# Designing a nanobody against a PH domain-containing protein

The target is a PH domain-containing protein from Archelosauria.

Target sequence: MDEVVVKQGLLYLQQQQTFGKKWRKFWAVLYRESACSCAHLELFEGSGPPTSEKPKKAESGKKLIKLSNCVHVAEANGDTSSPKETVPFILETTDKRYLLAAESTEVANWVLTLCDLAFAVRVAACSWWWWGVM

Starting nanobody, numbered sequentially rather than by an antibody scheme: QVQLQESGGGLVQAGGSLRLSCAASGNPEDLYVMGWYRQAPGKEREFVAAITSRGNTLYADSVKGRFTISRDNAKNTVYLQMNSLKPEDTAVYYCASFSRPYWGQGTQVTVSS

All structures and binding outcomes here are computational predictions, and none comes from an experiment.

## Variant 1

Q: Would Phe98Lys with Arg100Lys help or hurt the predicted interaction with the target?

A: Hurt, so the starting design remains the baseline. In the binder's CDR3, Phe98 rests against the target's helical Leu112 and Cys115, while Arg100 lies against target His72 and hydrogen-bonds to it. The variant cannot be docked with confidence, so its contacts are unknown. A charged lysine may suit the nonpolar helix patch poorly, and it offers His72 less than arginine's flat guanidinium group does.

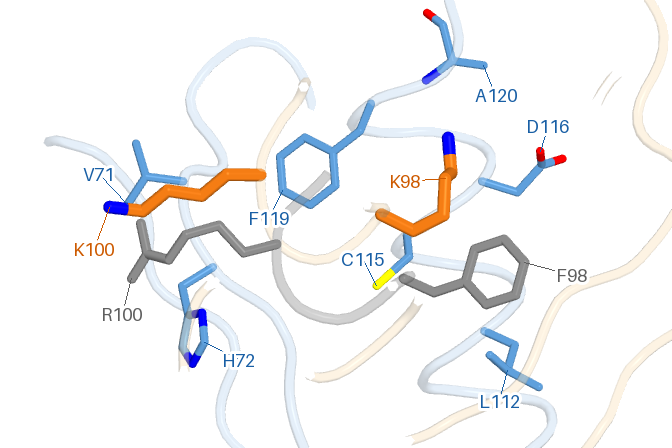
Phe98Lys and Arg100Lys near target His72, Leu112 and Cys115, with old side chains gray, new ones orange and target residues blue. Only one of the repeated predictions is pictured each time, with dashes for its possible hydrogen bonds; a bond that most other predictions lack is treated as absent in the text.

## Variant 2

Q: Is the Arg54Glu, Phe98Tyr variant predicted to bind worse than the baseline?

A: Yes, it is worse. The binder's Arg54, in CDR2, leans on target Val87, and Phe98 covers the helix. No reliable pose emerges. Reversing the charge at 54 could repel the target's Glu75, and tyrosine brings a hydroxyl to a nonpolar contact. Either might be responsible.

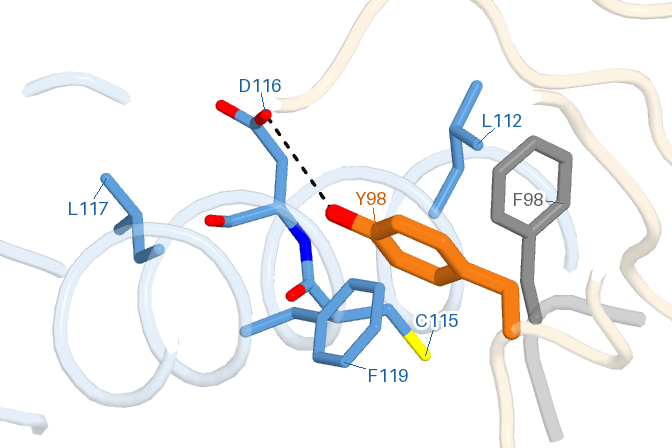
Phe98Tyr beside target Leu112, Cys115 and Asp116.

## Variant 3

Q: How would you characterise the predicted effect of Asp30Asn and Tyr32His on binding?

A: Unfavourable: binding suffers. In CDR1, Asp30 hydrogen-bonds to target His72, and Tyr32 sits against target Ala74, Glu75 and Val111, bridging a strand and the helix. The variant's placement is uncertain, but histidine's smaller, more polar ring may fill that space less well.

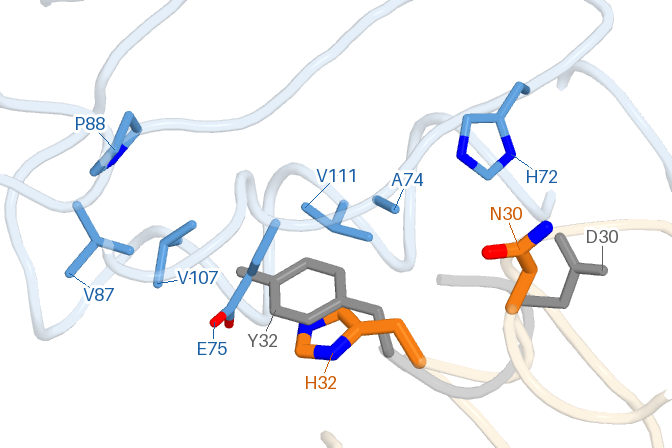
Tyr32His and Asp30Asn with target His72, Ala74, Glu75 and Val111.

## Variant 4

Q: What binding outcome is expected from Leu58Thr and Pro101Ile?

A: Impaired binding. Leu58 in CDR2 contacts target Leu112, and Pro101 in CDR3 contacts target Phe119. The model finds no dependable arrangement for the variant. Threonine shortens a hydrophobic contact, while isoleucine may crowd Phe119 or reshape the loop.

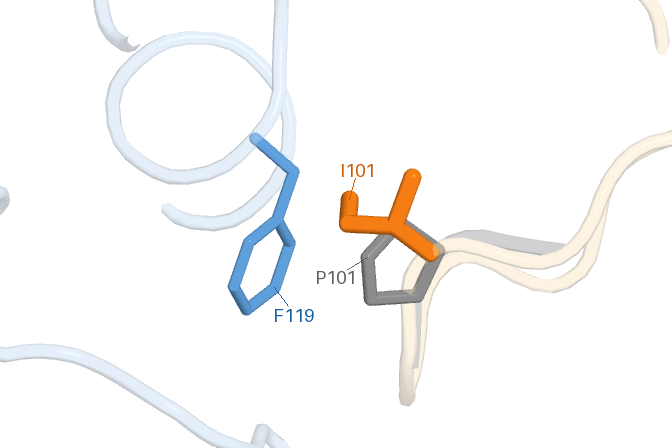
Pro101Ile beside target Phe119, with the variant laid onto the earlier design's pose.

## Variant 5

Q: Are Asp30Thr and Ser53His likely to make the binder stickier toward the target?

A: No, it is predicted to be less sticky. Both original residues hydrogen-bond to the same target strand, Asp30 to His72 and CDR2's Ser53 to Glu75. The new pose is unresolved. A histidine ring may be awkward where a small hydroxyl fits, though threonine's part cannot be separated out.

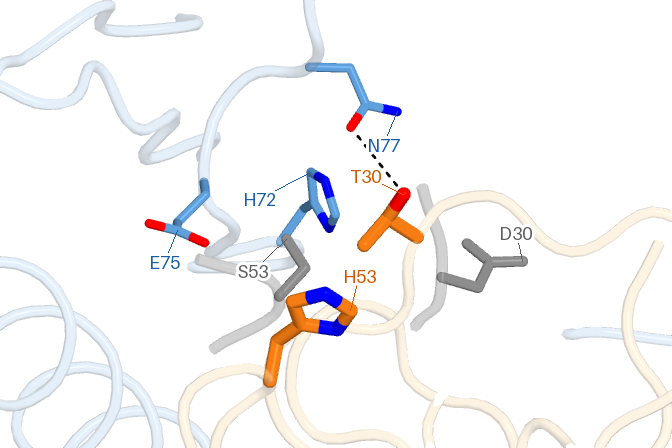
Ser53His and Asp30Thr near target His72, Glu75 and Asn77.

## Variant 6

Q: Could Glu29Gln with Ser99Val weaken the interaction?

A: Yes, the prediction is that it does. Glu29 in CDR1 only grazes the target around His72. Ser99 in CDR3 pairs backbone to backbone with target Val73, and its side chain also hydrogen-bonds to that residue's backbone. No trustworthy pose results, but valine has no hydroxyl to make the side-chain bond, a plausible cause.

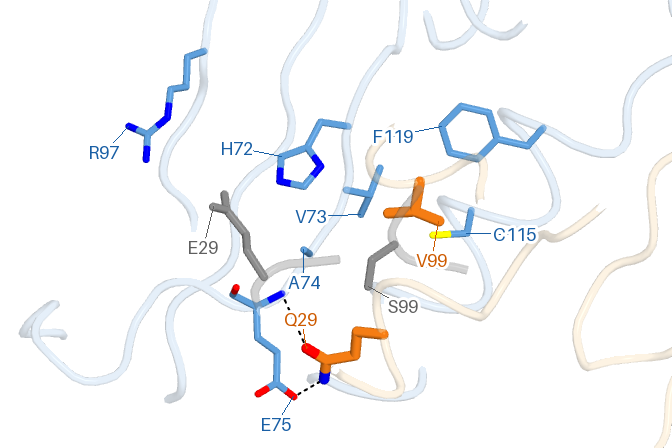
Ser99Val and Glu29Gln along target His72, Val73, Ala74 and Glu75.

## Variant 7

Q: Would Asn56Met and Pro101Trp help or hurt modelled binding?

A: Hurt. Asn56 in CDR2 sits against target Ala108, and Pro101 against target Phe119. Both replacements add hydrophobic bulk, yet the complex cannot be placed reliably. As with isoleucine, there may be too little room at 101 for a larger residue.

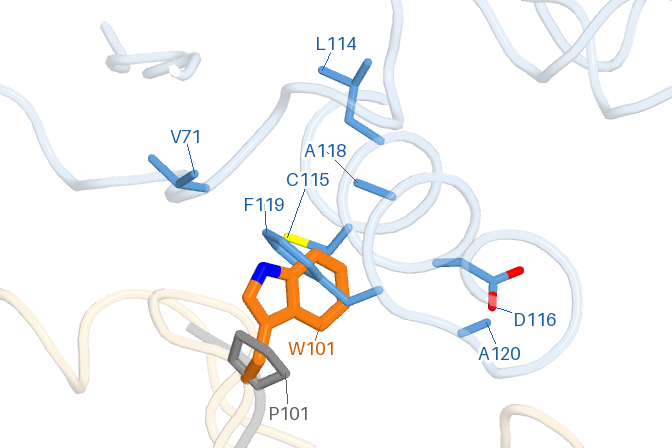
Pro101Trp near target Val71, Cys115 and Phe119, with the variant laid onto the earlier design's pose.

## Variant 8

Q: Is the Tyr32Met, Thr57Arg variant expected to be a worse binder than the baseline?

A: Yes, it is worse, and its pose is uncertain. Thr57 in CDR2 has no consistent contact to lose, so suspicion falls on position 32. Flexible methionine may not reproduce the ring's fit against target Ala74, Glu75 and Val111, although the added arginine could also interfere.

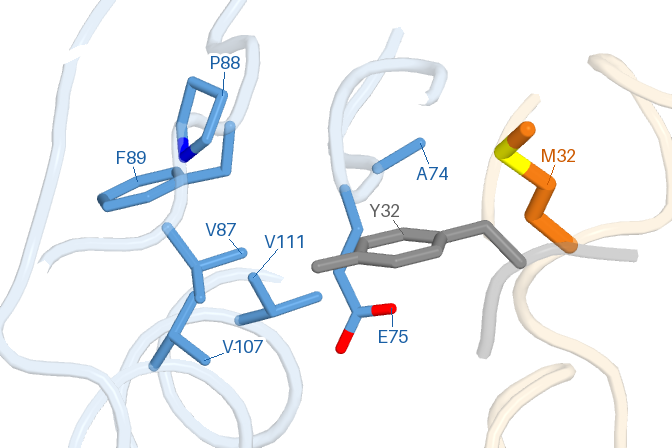
Tyr32Met among target Ala74, Glu75, Phe89 and Val111.

## Variant 9

Q: How do Phe98Leu and Pro101Gly affect predicted binding?

A: Favourably: binding improves, and this becomes the baseline. Leu98 keeps the contact with target Cys115 but gives up Leu112, and Gly101 only brushes target Phe119. The binder shifts and its framework engages the helix, with Tyr37 hydrogen-bonding to target Asp116 and Trp103 settling against Ala120. Trimming CDR3 may allow this new seating, though neither mutation can be credited alone.

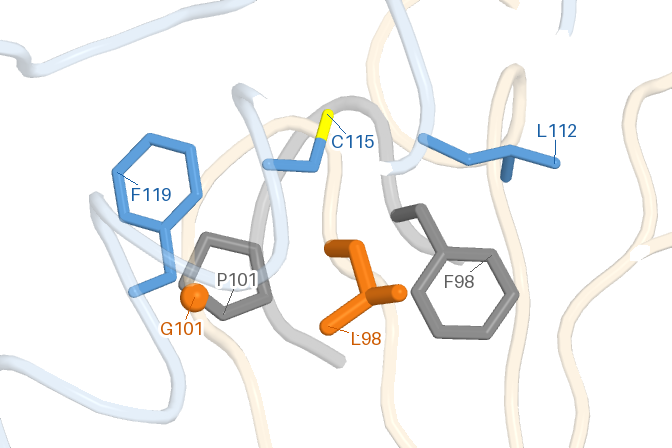
Phe98Leu and Pro101Gly facing target Leu112, Cys115 and Phe119.

## Variant 10

Q: What is the computed binding outcome of Tyr32Gln and Ser99Asp?

A: Severely impaired binding, with no dependable pose. Glutamine removes the ring that meets target Ala74, Glu75 and Val111. Aspartate puts a negative charge where serine bonds to the backbone of target Val73, and it cannot donate a hydrogen bond as the hydroxyl can. Disturbing both anchors may explain the size of the drop.

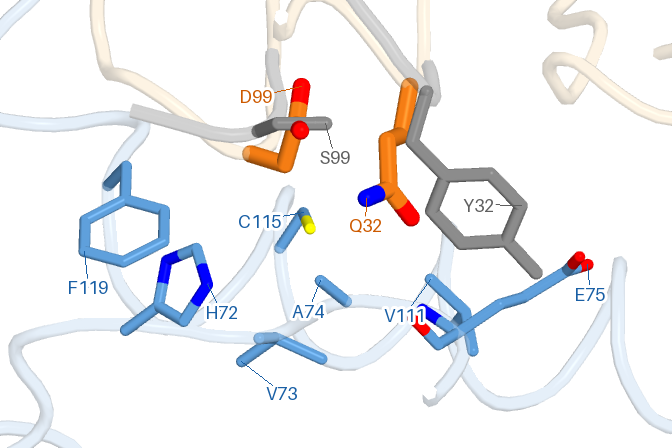
Ser99Asp and Tyr32Gln near target Val73, Ala74, Glu75 and Val111.

## Variant 11

Q: Are Pro28Ser and Leu98Phe likely to make the binder stickier?

A: No, likely less sticky, and the model cannot settle on a pose. Pro28 in CDR1 makes no lasting contact, while Leu98 rests on target Cys115. Restoring phenylalanine may obstruct the shifted seating, which would support leucine at 98. Losing proline could also loosen CDR1.

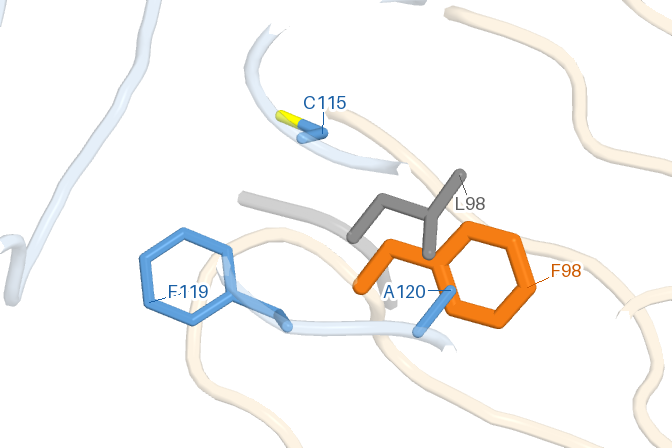
Leu98Phe beside target Cys115, Phe119 and Ala120.

## Variant 12

Q: Could Ser53Arg with Arg54Tyr weaken the interaction?

A: Yes, it is predicted to weaken it greatly. In the current baseline, Ser53 is only marginally in contact with target Glu75, and Arg54 forms a salt bridge with it. The variant yields no credible pose. Moving the positive charge one position along apparently fails to compensate, perhaps because arginine is too large for 53.

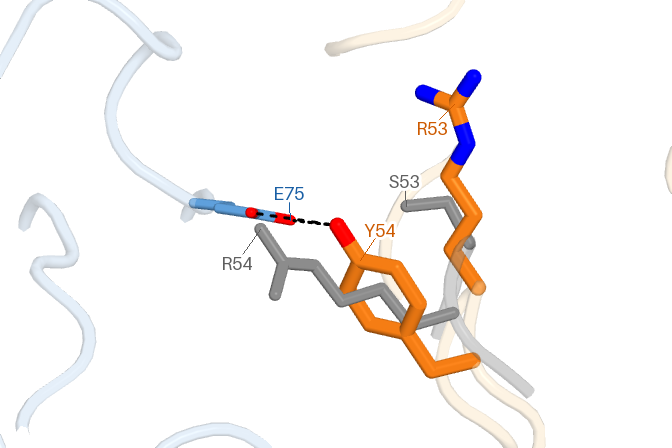
Arg54Tyr and Ser53Arg near target Glu75.

## Variant 13

Q: Would Glu29Ser and Tyr32Trp help or hurt the predicted interaction?

A: Help, and both are carried into the new baseline. Trp32 keeps tyrosine's contacts with target Ala74, Glu75 and Val111 and also reaches Val73 and Phe89. Ser29 no longer lies against target His72 but retains its backbone hydrogen bond to it. The larger ring probably fills the space between strand and helix better, though serine may contribute too.

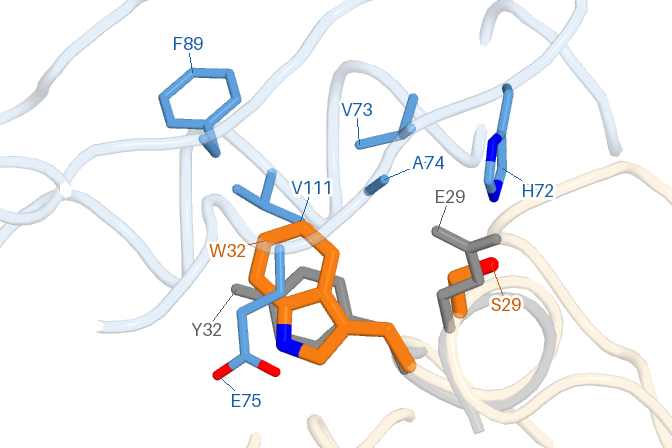
Tyr32Trp and Glu29Ser with target His72, Val73, Phe89 and Val111.

## Variant 14

Q: Is the Ser53Asp, Ser99Leu variant worse than the baseline in modelled binding?

A: Yes, far worse, and its position on the target is undetermined. Ser53 lies at the fringe of target Glu75, where aspartate could bring like charges together. Leucine at 99 is bulky and lacks the hydroxyl that bonds to the backbone of target Val73.

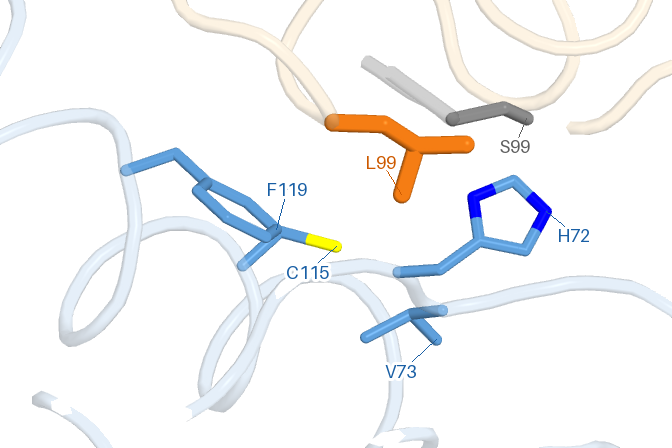
Ser99Leu near target His72, Val73, Cys115 and Phe119.

## Variant 15

Q: How would you characterise the computed effect of Ala50Gly and Thr52Ile?

A: Strongly favourable: binding improves greatly, and the pair joins the baseline. In CDR2, Ala50's contact with target Leu112 fades to a light touch with glycine. Thr52 has no stable contact, and isoleucine only skims target Val107 and Val111.

These direct contacts hardly explain the gain. Elsewhere, the binder's Val33 now meets target Val111, Leu58 meets Asn109, and Arg54 trades its salt bridge with Glu75 for contact with Val87. The pair may let the binder settle more snugly along the helix.

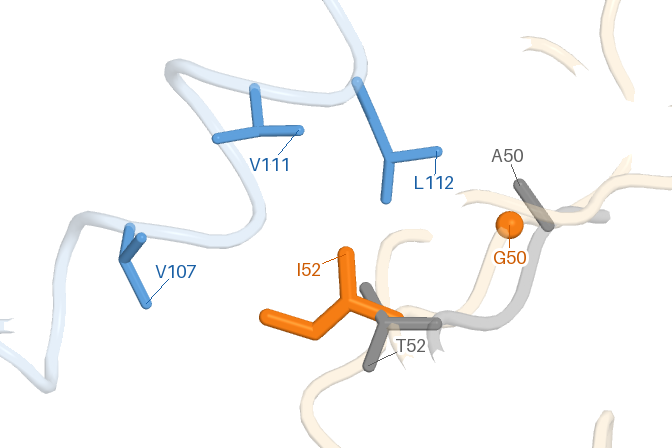
Thr52Ile and Ala50Gly facing target Val107, Val111 and Leu112.

## Variant 16

Q: What binding outcome is predicted for Asp30Ser and Asn56Asp?

A: Essentially unchanged binding, and the baseline stays. Ser30 lacks aspartate's hydrogen bond to target His72. Asp56 loses asparagine's bond to the backbone of target Ser104 and only grazes Ala108. The binder's Arg100 also lets go of the target's Val71 backbone. These bonds seem dispensable, perhaps because water can take their place.

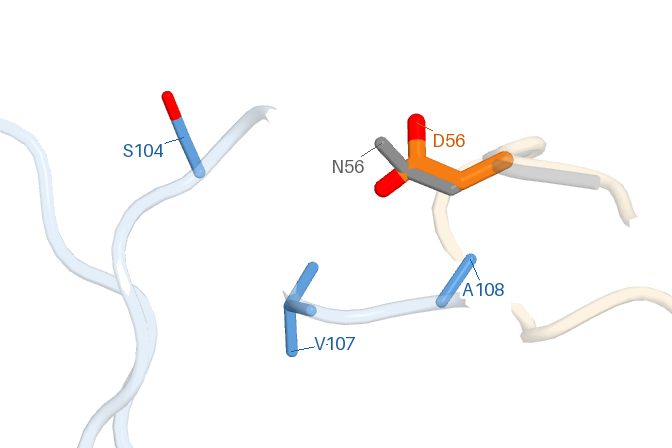
Asn56Asp near target Ser104, Val107 and Ala108.

## Variant 17

Q: Are Trp32Tyr and Ser99Asn likely to make the binder stickier?

A: No, likely less sticky, so neither is kept. Tyr32 falls short of target Phe89. Asn99 touches target Val73 and bonds to its backbone, but the backbone-to-backbone pairing is gone, and the binder's Asp30 and Arg100 lose their hydrogen bonds to target His72. New contacts from Ile52 to target Val111 and from Ser53 to target Glu75 apparently do not make up for this.

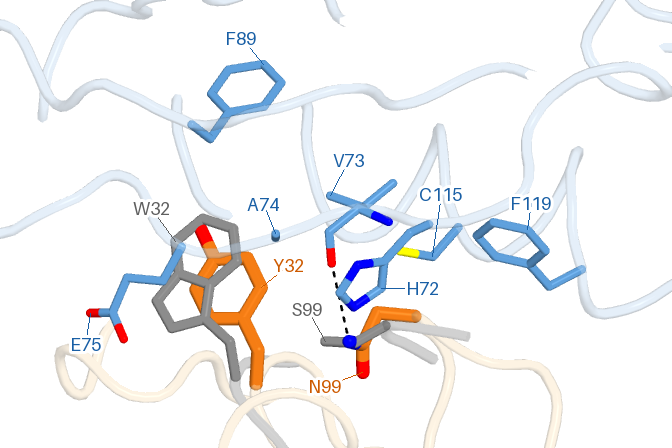
Trp32Tyr and Ser99Asn near target His72, Val73 and Phe89.

## Variant 18

Q: Could Val33Leu with Arg100Lys weaken the interaction?

A: Yes, the predicted weakening is large, and the baseline stands. In CDR1, Leu33 keeps valine's contacts with target Val111, Leu112 and Cys115 and adds Val73. Lys100 still lies against target His72 but loses arginine's hydrogen bonds to it and to the Val71 backbone. The binder's Ser99 also loses its side-chain bond to the Val73 backbone. Lysine may anchor CDR3 poorly, or leucine may push it away from the strand.

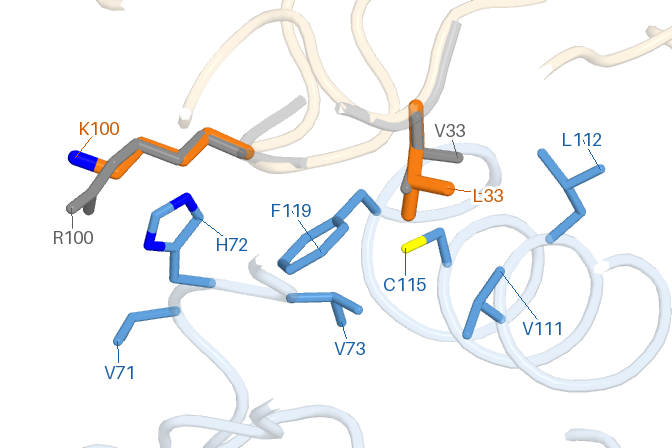
Val33Leu and Arg100Lys with target Val71, His72, Val73 and Val111.

## What the target wants from a binder

The best design is Variant 15, which carries Glu29Ser, Tyr32Trp, Ala50Gly, Thr52Ile, Phe98Leu and Pro101Gly. It is predicted to bind far better than the start, and its interface is modelled with confidence.

Final sequence: QVQLQESGGGLVQAGGSLRLSCAASGNPSDLWVMGWYRQAPGKEREFVAGIISRGNTLYADSVKGRFTISRDNAKNTVYLQMNSLKPEDTAVYYCASLSRGYWGQGTQVTVSS

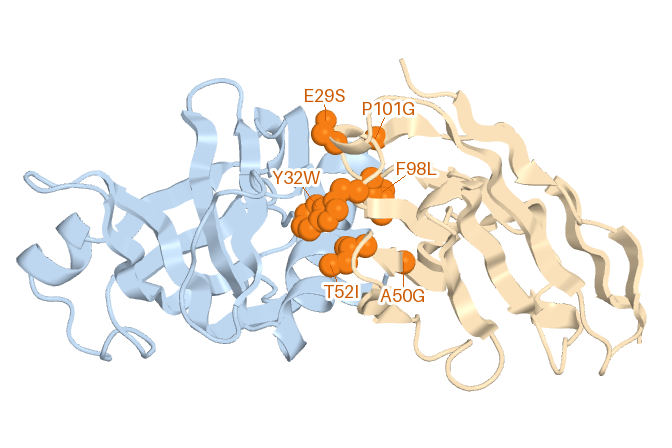
The whole final complex, with the target pale blue, the binder pale orange and side chains that differ from the start as orange spheres.

The predictions favor a binder that grips both the target's Val71 to Glu75 strand and its Ser104 to Ala120 helix. Because mutations come in pairs, each single-position preference is an inference.

On the strand side, they favor a large aromatic at binder position 32, with tryptophan reaching target Phe89. Serine at 99 suits the backbone of target Val73, and arginine at 100 suits target His72. Along the helix, they favor modest hydrophobic side chains: Val33, Leu58 and Leu98 cover target Val111, Leu112 and Cys115. Isoleucine at 52 and glycine at 50 and 101 accompany better predicted binding, and the framework's Tyr37, Arg45 and Trp103 hold the helix end around target Asp116 and Ala120.

The predictions argue against smaller or non-aromatic residues at 32, added bulk at 53 or 101, lysine at 100, and replacing Ser99 or Arg54. The hydrogen bonds from Asp30 and Asn56 appear more negotiable than the close fit across strand and helix.